# Nanobody variants against a CoA-binding domain-containing protein

The target was a CoA-binding domain-containing protein, with this sequence: MKTLVIGATTNKERYAYKAIHSLVDKSHQVVAIGVKPGMALDVIIETEKLPFKGIDTVTLYINPKVQQEYYEYIVSLHPRRVIFNPGTENPEFYSILEKNNIQYEVACTLVLLATNQY

The starting nanobody, numbered sequentially rather than by an antibody scheme, was: EVQLVESGGGLVQPGGSLTLSCAASGFTGTFDIVAWYRQAPGKKRELVAGIYIGGLAFYMDSVKGRFTISRDNAKNSVYLQMNSLRAEDTAVYYCAAFVFDTETKSKDKVYWGQGTLVTVSS

Predicted complex (target, then binder):
Amino acid sequence: MKTLVIGATTNKERYAYKAIHSLVDKSHQVVAIGVKPGMALDVIIETEKLPFKGIDTVTLYINPKVQQEYYEYIVSLHPRRVIFNPGTENPEFYSILEKNNIQYEVACTLVLLATNQY
Amino acid sequence: EVQLVESGGGLVQPGGSLTLSCAASGFTGTFDIVAWYRQAPGKKRELVAGIYIGGLAFYMDSVKGRFTISRDNAKNSVYLQMNSLRAEDTAVYYCAAFVFDTETKSKDKVYWGQGTLVTVSS
């Protein structure tokens, strides 16, 4: 499933990097947005809110404060779902997604991938 | 060989408490995530709680405020404190450990324990 990782990084110790690695390993198409440009495996980390097409899943590795800048952008992508990883929970954003008929999950992306529940 | 051994299950009355333990052996590193799953008779295994290496915890909605996951890296152990137990918490509880190696071509690894039975009954 085509996945947008927001909060991407080149730091291999960060869970966002590990998520990109796991997504690629399981043959998901991955696009990434982060603060600094770079690459995680073969995935280019974009620093701008590009109008990606066909996003199934947005997985968040940014805190609720940073998420505020992404509300309109994520809604404009019309994903099937948004995943709130541990530490990114945001009831304000849940309400916005519900109003726009976008599903969301409070879950760990890495655990979903590792247990074939993604 | 990595082994996970759960302990602490048993029979408890509704409203009671139990502490589950998961001890790991045969692994010299630190697991990225350790989680508790449970499986009730006739139901699928479901995630109960998990904890990152740095101590950040996450829980399924039905156990929030009642269960607390913690880890002791010195003992290579993870604990699940279960309070205010209900009949619907009756299940076999499994410990699962996750390793997300980021070396090229490395695959994620999941290790499972054999389970410990928790029965909540009058």
């Amino acid at each position: 499933m085509k996945t947008l990782v927001i909060g991407a990084t080149t730091n291999k110790e960060r869970y966002a990097y590990k998520a990109i690695h796991s997504l690629v390993d399981k043959s998901h198409q991955v696009v990434a947005i982060g603060v600094k440009p770079g690459m995680a495996l073969d995935v280019i980390i974009e620093t701008e809110k590009l109008p990606f097409k066909g996003i199934d899943t947005v997985t968040l590795y940014i805190n609720p404060k940073v998420q505020q800048e992404y509300y309109e952008y994520i809604v404009s992508l019309h994903p099937r779902r948004v995943i709130f990883n541990p530490g990114t929970e945001n009831p304000e954003f849940y309400s916005i997604l519900e109003k726009n008929n976008i599903q969301y999950e409070v879950a760990c992306t890495l655990v979903l991938l590792a247990t074939n529940q993604y | 060989e990595v082994q996970l051994v759960e302990s602490g299950g048993g029979l408890v009355q509704p409203g009671g408490s139990l502490t589950l333990s998961c001890a790991a052996s045969g692994f010299t590193g630190t697991f990225d995530i350790v989680a508790w799953y449970r499986q009730a008779p006739g139901k699928k295994r479901e995630l109960v709680a998990g904890i990152y290496i740095g101590g950040l915890a996450f829980y399924m909605d039905s156990v929030k405020g009642r269960f607390t996951i913690s880890r002791d890296n010195a003992k290579n152990s993870v604990y699940l404190q279960m309070n205010s137990l209900r009949a619907e918490d009756t299940a076999v509880y499994y410990c699962a450990a996750f390793v997300f190696d980021t070396e090229t071509k490395s695959k994620d690894k999941v290790y499972w324990g054999q389970g410990t039975l928790v029965t909540v009954s009058s």

All structures and binding effects here were computed, and only experiments could confirm them.

## 1. p.Ile33Met

The first variant carried p.Ile33Met in CDR1, and the predicted effect was strongly negative. Isoleucine had rested against the target's Val111, whereas methionine left the nanobody without a reliable placement. Both are hydrophobic, so perhaps isoleucine's compact, branched shape mattered. The starting design remained the running best.

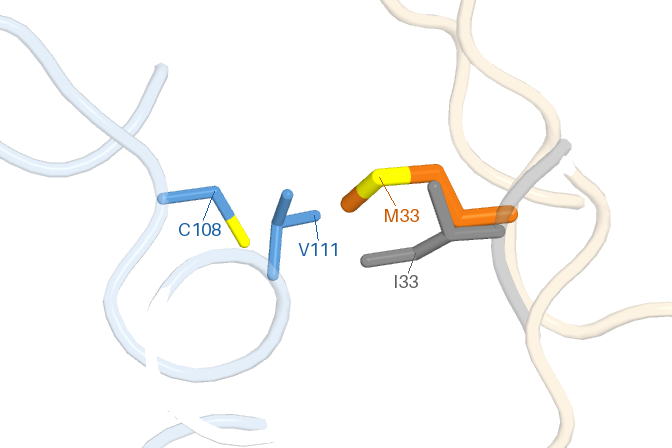
Here is p.Ile33Met near target Cys108 and Val111, with the old side chain gray, the new one orange and target residues blue. Here and below, any dashes link polar atoms that lie close in one sampled model; the text follows the consensus of the predictions, so the two can differ.

## 2. p.Thr102Leu

Over in CDR3, p.Thr102Leu was predicted to be highly deleterious. Threonine had lain against target Tyr17 and Lys18, and leucine reached Lys12 as well. But the binder's Phe100 lost its packing against Lys18 and Ala114, and its Ile53 lost a backbone hydrogen bond to Tyr15. Those losses may have outweighed the gain.

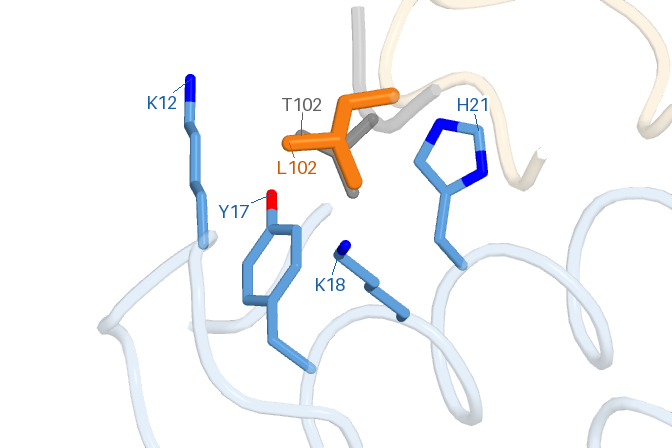
This is p.Thr102Leu among target Lys12, Tyr17, Lys18 and His21.

## 3. p.Tyr52Phe

For p.Tyr52Phe in CDR2, the predicted effect was positive, making this the running best. Without its hydroxyl, the ring kept target Tyr15 and Pro86 but let go of Cys108. Elsewhere, binder Asp32 gained packing against Tyr15 and changed how it hydrogen-bonded there, while binder Ile53 lost its bond to Tyr15 and Phe100 its contact with Ala114. A less polar ring may have suited this largely nonpolar patch.

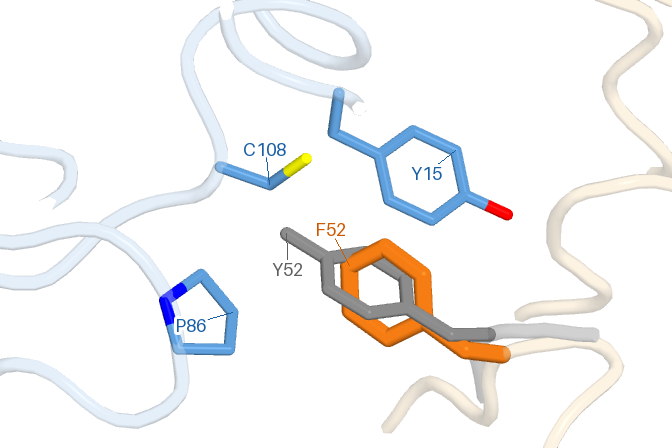
Target Tyr15, Pro86 and Cys108 appear beside p.Tyr52Phe.

## 4. p.Thr104Arg

Next came p.Thr104Arg in CDR3, which was predicted to be beneficial and was carried forward. Threonine had made no lasting contact. The longer, positively charged arginine reached target Leu41 and formed a salt bridge with Asp42, although binder Thr102 lost a backbone hydrogen bond to His21. That did not establish whether the new contacts helped or simply removing threonine did.

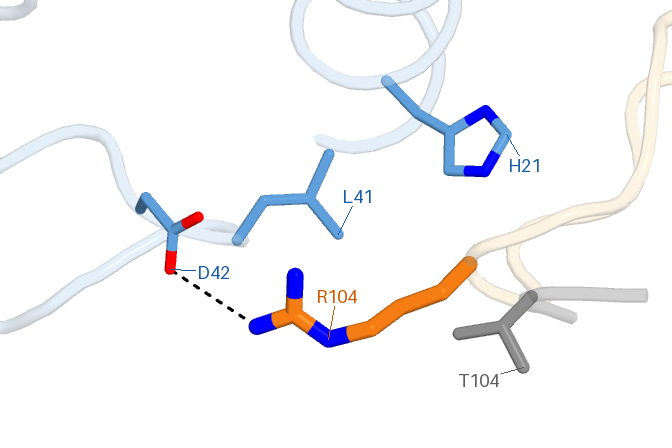
Here p.Thr104Arg is drawn with target His21, Leu41 and Asp42.

## 5. p.Thr102Val

With p.Thr102Val, the predicted effect was negative. Valine kept threonine's contacts with target Lys12, Tyr17 and Lys18, adding packing and a backbone hydrogen bond at His21. Yet binder Phe100 again came away from Lys18, a possible cost of exchanging a hydroxyl for a methyl group nearby.

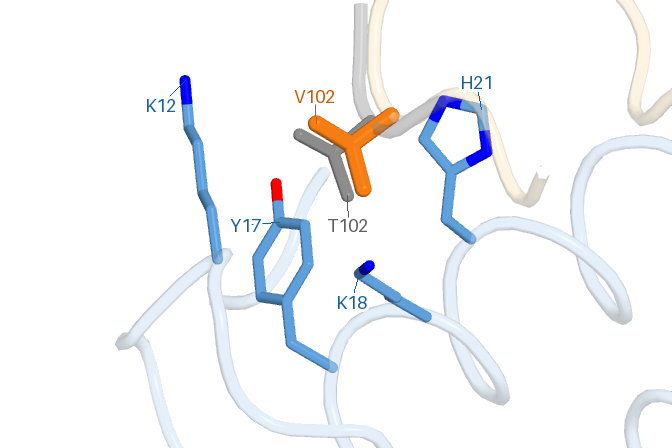
This view shows p.Thr102Val with target Lys12, Tyr17, Lys18 and His21.

## 6. p.Glu103Asp

One position along, p.Glu103Asp was predicted to be neutral and was not kept. Glutamate and the shorter aspartate both made a backbone hydrogen bond to target His21, so neither the charge nor the contact changed.

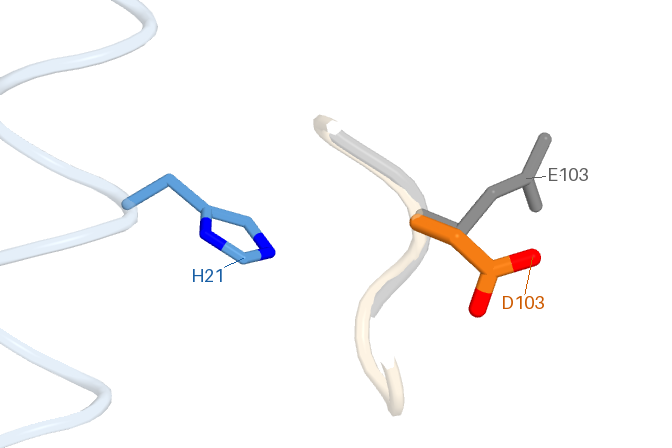
Target His21 is shown beside p.Glu103Asp.

## 7. p.Glu103Asp/p.Arg104Pro

The pair p.Glu103Asp/p.Arg104Pro had essentially no predicted effect. Position 103 retained its backbone bond to target His21. Proline touched Leu41, as arginine had, but could not form the salt bridge to Asp42, which suggested that the bridge was dispensable. The running best stood.

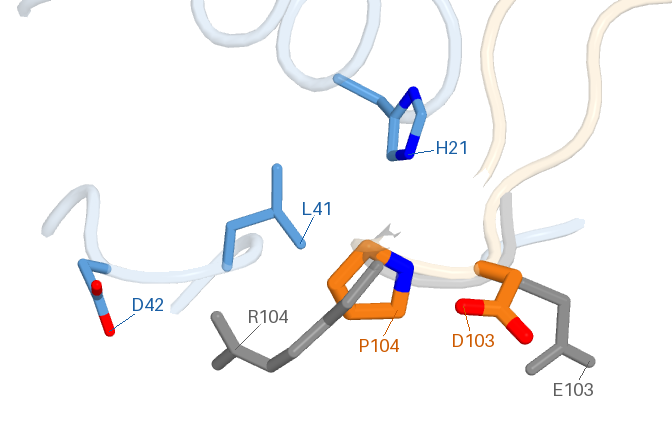
Here is p.Glu103Asp/p.Arg104Pro with target His21, Leu41 and Asp42.

## 8. p.Ile33Trp

Back in CDR1, p.Ile33Trp was predicted to be severely deleterious. Isoleucine had fitted against target Val111, but with tryptophan no convincing complex emerged. The large ring may have been the wrong shape, though there were no trustworthy contacts to inspect.

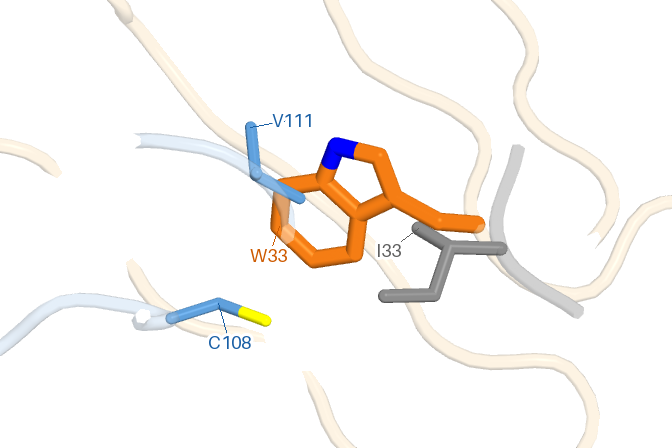
Target Cys108 and Val111 accompany p.Ile33Trp.

## 9. p.Arg104Pro

What about p.Arg104Pro alone? It was predicted to be neutral. Arginine's contacts with target Leu41 and Asp42 both disappeared, and proline only grazed His21. Those contacts therefore did not readily explain the earlier gain over threonine. Arginine stayed in the running best.

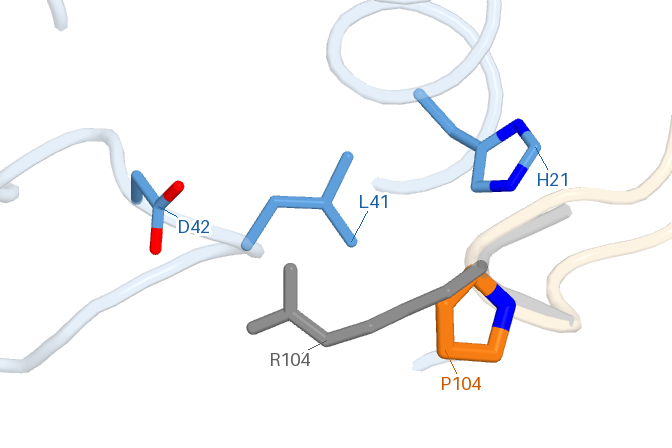
This is p.Arg104Pro near target His21, Leu41 and Asp42.

## 10. p.Thr102Gln

The replacement p.Thr102Gln had a strongly negative predicted effect. Glutamine stayed against target Tyr17 and Lys18 and gained a backbone hydrogen bond to His21, but lost threonine's contact with Lys12. Polarity alone was apparently insufficient, although these modest changes hardly explained so large a penalty.

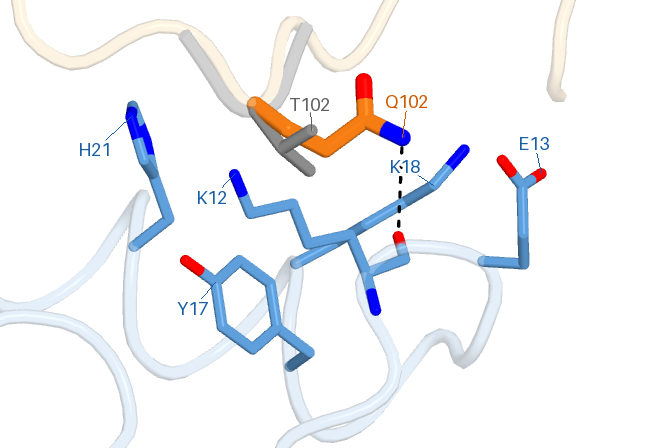
Target Lys12, Glu13, Tyr17, Lys18 and His21 frame p.Thr102Gln.

## 11. p.Ile33Asn/p.Ser106Ala

Together, p.Ile33Asn/p.Ser106Ala were predicted to be highly deleterious. Before, Ile33 had packed against target Val111, while Ser106 in CDR3 had merely brushed His21 and Asp25. Afterward, the nanobody could not be positioned with confidence. Given the other results at 33, polar asparagine was the likelier cause, but neither replacement was tested alone.

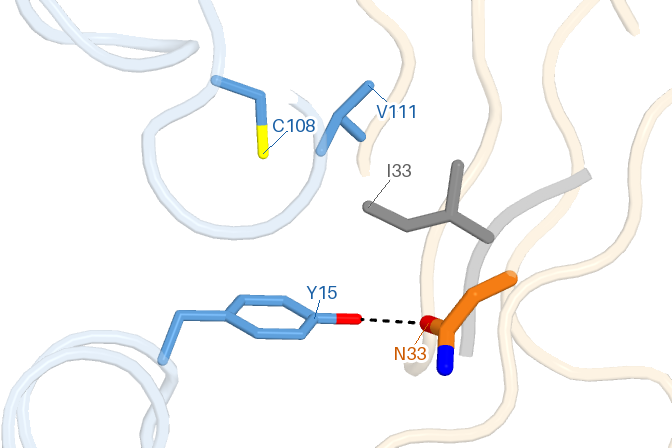
Of this pair, p.Ile33Asn is shown with target Tyr15, Cys108 and Val111.

## 12. p.Ile53Ser/p.Asp101Gly

The predicted effect of p.Ile53Ser/p.Asp101Gly was positive, and both entered the running best. In CDR2, isoleucine had only skimmed target Tyr15, whereas serine hydrogen-bonded to it. In CDR3, aspartate's faint contact with His21 became a backbone hydrogen bond with glycine.

Other binder residues gained too: Glu103 formed a salt bridge with target Lys12, and Asp32 and Ser106 made backbone hydrogen bonds to Tyr15 and His21, respectively. Glycine's flexibility may have let the loop settle, but the credit could not be divided between the replacements.

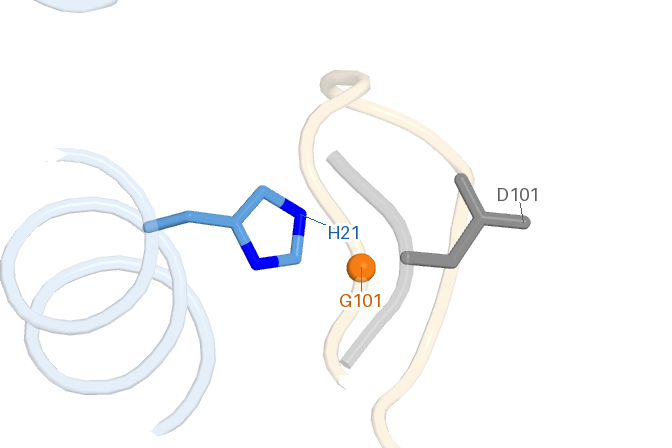
Here p.Asp101Gly appears beside target His21.

## 13. p.Leu56Asn/p.Phe98Glu

For p.Leu56Asn/p.Phe98Glu, the predicted effect was sharply negative. In CDR2, asparagine lost leucine's hold on target Pro86. In CDR3, phenylalanine had covered Val111, Ala114 and Thr115, while glutamate made only glancing contact with Leu110, Val111 and Ala114. New packing by binder Tyr37, Leu47 and Phe52 did not compensate. Polar groups probably suited these nonpolar surfaces poorly, though either replacement could have dominated.

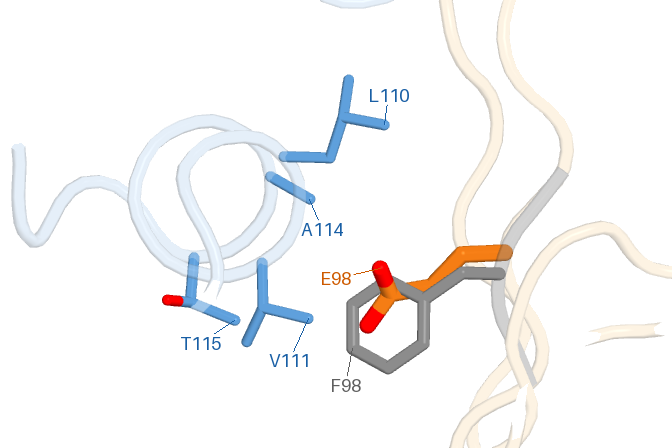
This view shows p.Phe98Glu with target Leu110, Val111, Ala114 and Thr115.

## 14. p.Phe58Trp/p.Glu103Asp

The combination p.Phe58Trp/p.Glu103Asp was predicted to be neutral and was set aside. In CDR2, tryptophan kept phenylalanine's contacts with target Pro86 and Cys108 and added Val111. Aspartate preserved the backbone bond to His21 but lost the salt bridge to Lys12. There seemed to be room for a larger ring at 58, without an evident reward.

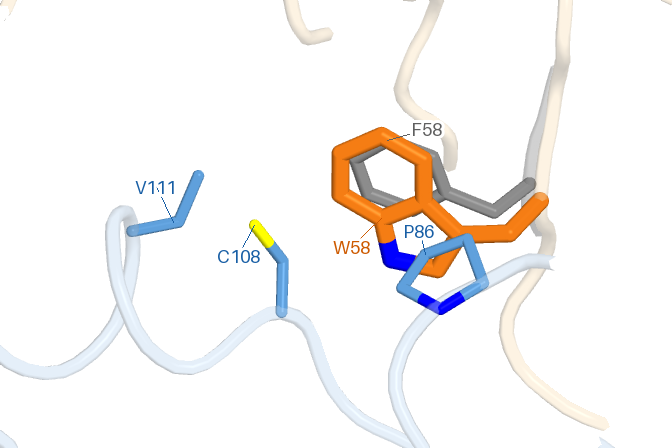
Target Pro86, Cys108 and Val111 are drawn around p.Phe58Trp.

## 15. p.Thr102Phe

Then came p.Thr102Phe, whose predicted effect was neutral. Like threonine, phenylalanine lay against target Lys12, Tyr17 and Lys18, although binder Glu103 lost its salt bridge. So neither bulk nor loss of the hydroxyl could alone explain the earlier penalties here. The surrounding design had also changed, with glycine now next door. Threonine was retained.

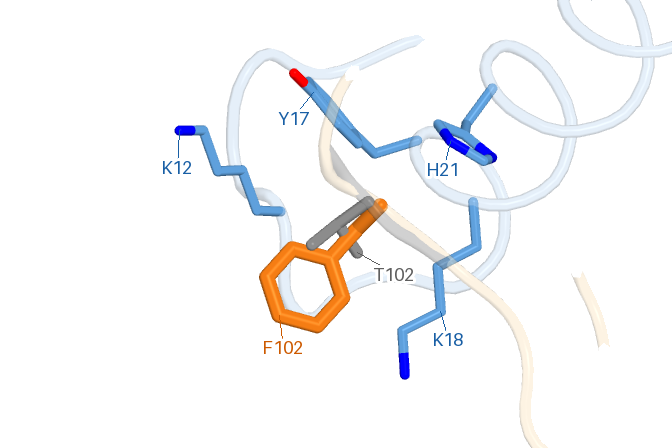
Here is p.Thr102Phe among target Lys12, Tyr17, Lys18 and His21.

## 16. p.Asp32Met/p.Phe52Ile

Spanning CDR1 and CDR2, p.Asp32Met/p.Phe52Ile was predicted to be strongly deleterious. Methionine kept aspartate's packing and backbone bond with target Tyr15, but merely lay against Lys18, where there had been a salt bridge. Isoleucine still touched Tyr15 and Pro86, and binder Ile33 and Ser53 even gained contacts. The missing charge, the missing aromatic ring, or both could have been responsible.

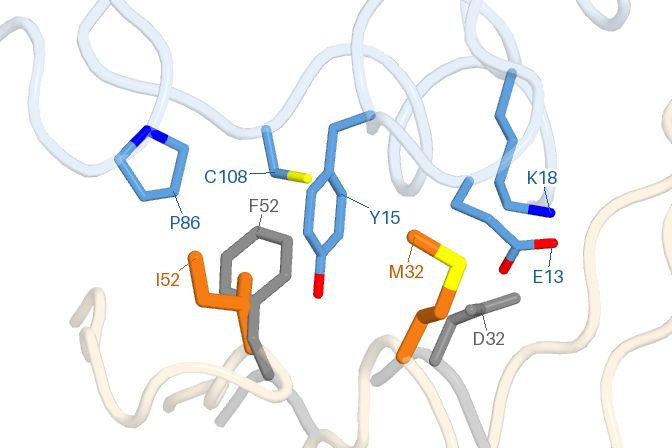
Target Glu13, Tyr15, Lys18, Pro86 and Cys108 appear with p.Asp32Met/p.Phe52Ile.

## 17. p.Glu103Asp

Tried alone on the updated running best, p.Glu103Asp was predicted to be neutral and was not adopted. Its backbone bond to target His21 survived, while the salt bridge to Lys12 disappeared. Binder Thr102 traded packing for a backbone bond at Tyr17, and Ser106 lost a hydrogen bond to His21. The bridge apparently contributed little, as is common for charges exposed to water.

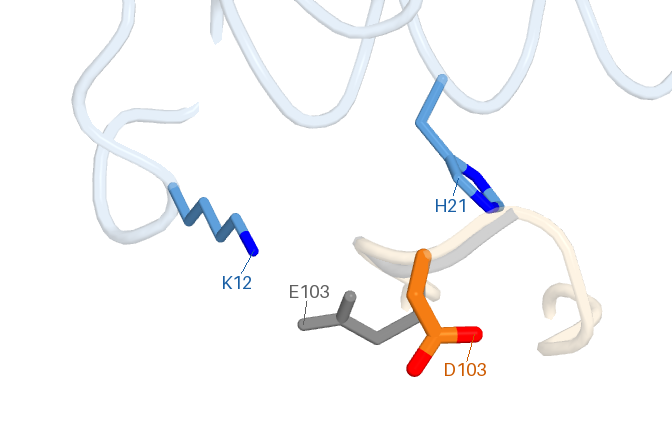
This is p.Glu103Asp with target Lys12 and His21.

## What the predictions favored

The best design overall carried p.Tyr52Phe/p.Ile53Ser/p.Asp101Gly/p.Thr104Arg. Relative to the start, the predicted effect was strongly positive, and the interface was modelled with confidence.

Its sequence was: EVQLVESGGGLVQPGGSLTLSCAASGFTGTFDIVAWYRQAPGKKRELVAGIFSGGLAFYMDSVKGRFTISRDNAKNSVYLQMNSLRAEDTAVYYCAAFVFGTERKSKDKVYWGQGTLVTVSS

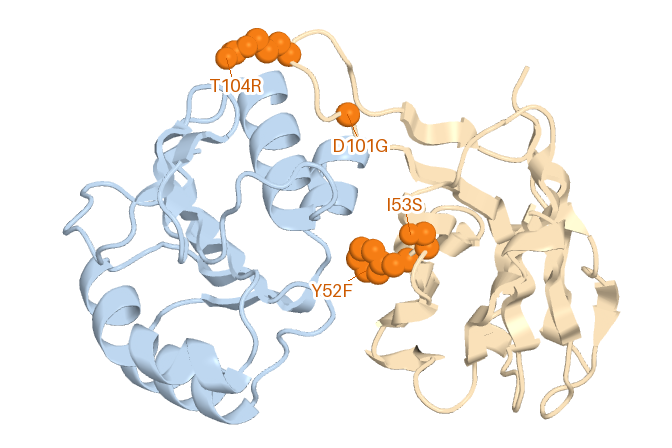
The whole complex shows the target in pale blue and the binder in pale orange, with side chains that differ from the start as orange spheres.

So what did this target want? The predictions favored hydrophobic cover for its nonpolar surface. That meant binder Ile33 against target Val111, Phe52 against Tyr15 and Pro86, Leu56 and an aromatic residue at 58 around Pro86, and Phe98 over Val111, Ala114 and Thr115. Binder Phe100, never replaced, packed against Lys18 and Leu110.

Around that core, they favored an acidic residue at binder position 32 facing target Lys18, and the small Ser53 and Gly101, taken together, bonding to Tyr15 and His21. Binder Lys107 and Asp108 added untested polar contacts with Asp25 and Ser22. There was latitude for threonine or, in the later design, phenylalanine at 102, either acid at 103, and arginine or proline at 104.

The predictions argued against replacing Ile33, against leucine, valine or glutamine at 102, against making 56 and 98 polar together, and against giving up both Asp32 and Phe52. Extra contacts alone were no assurance of better predicted binding.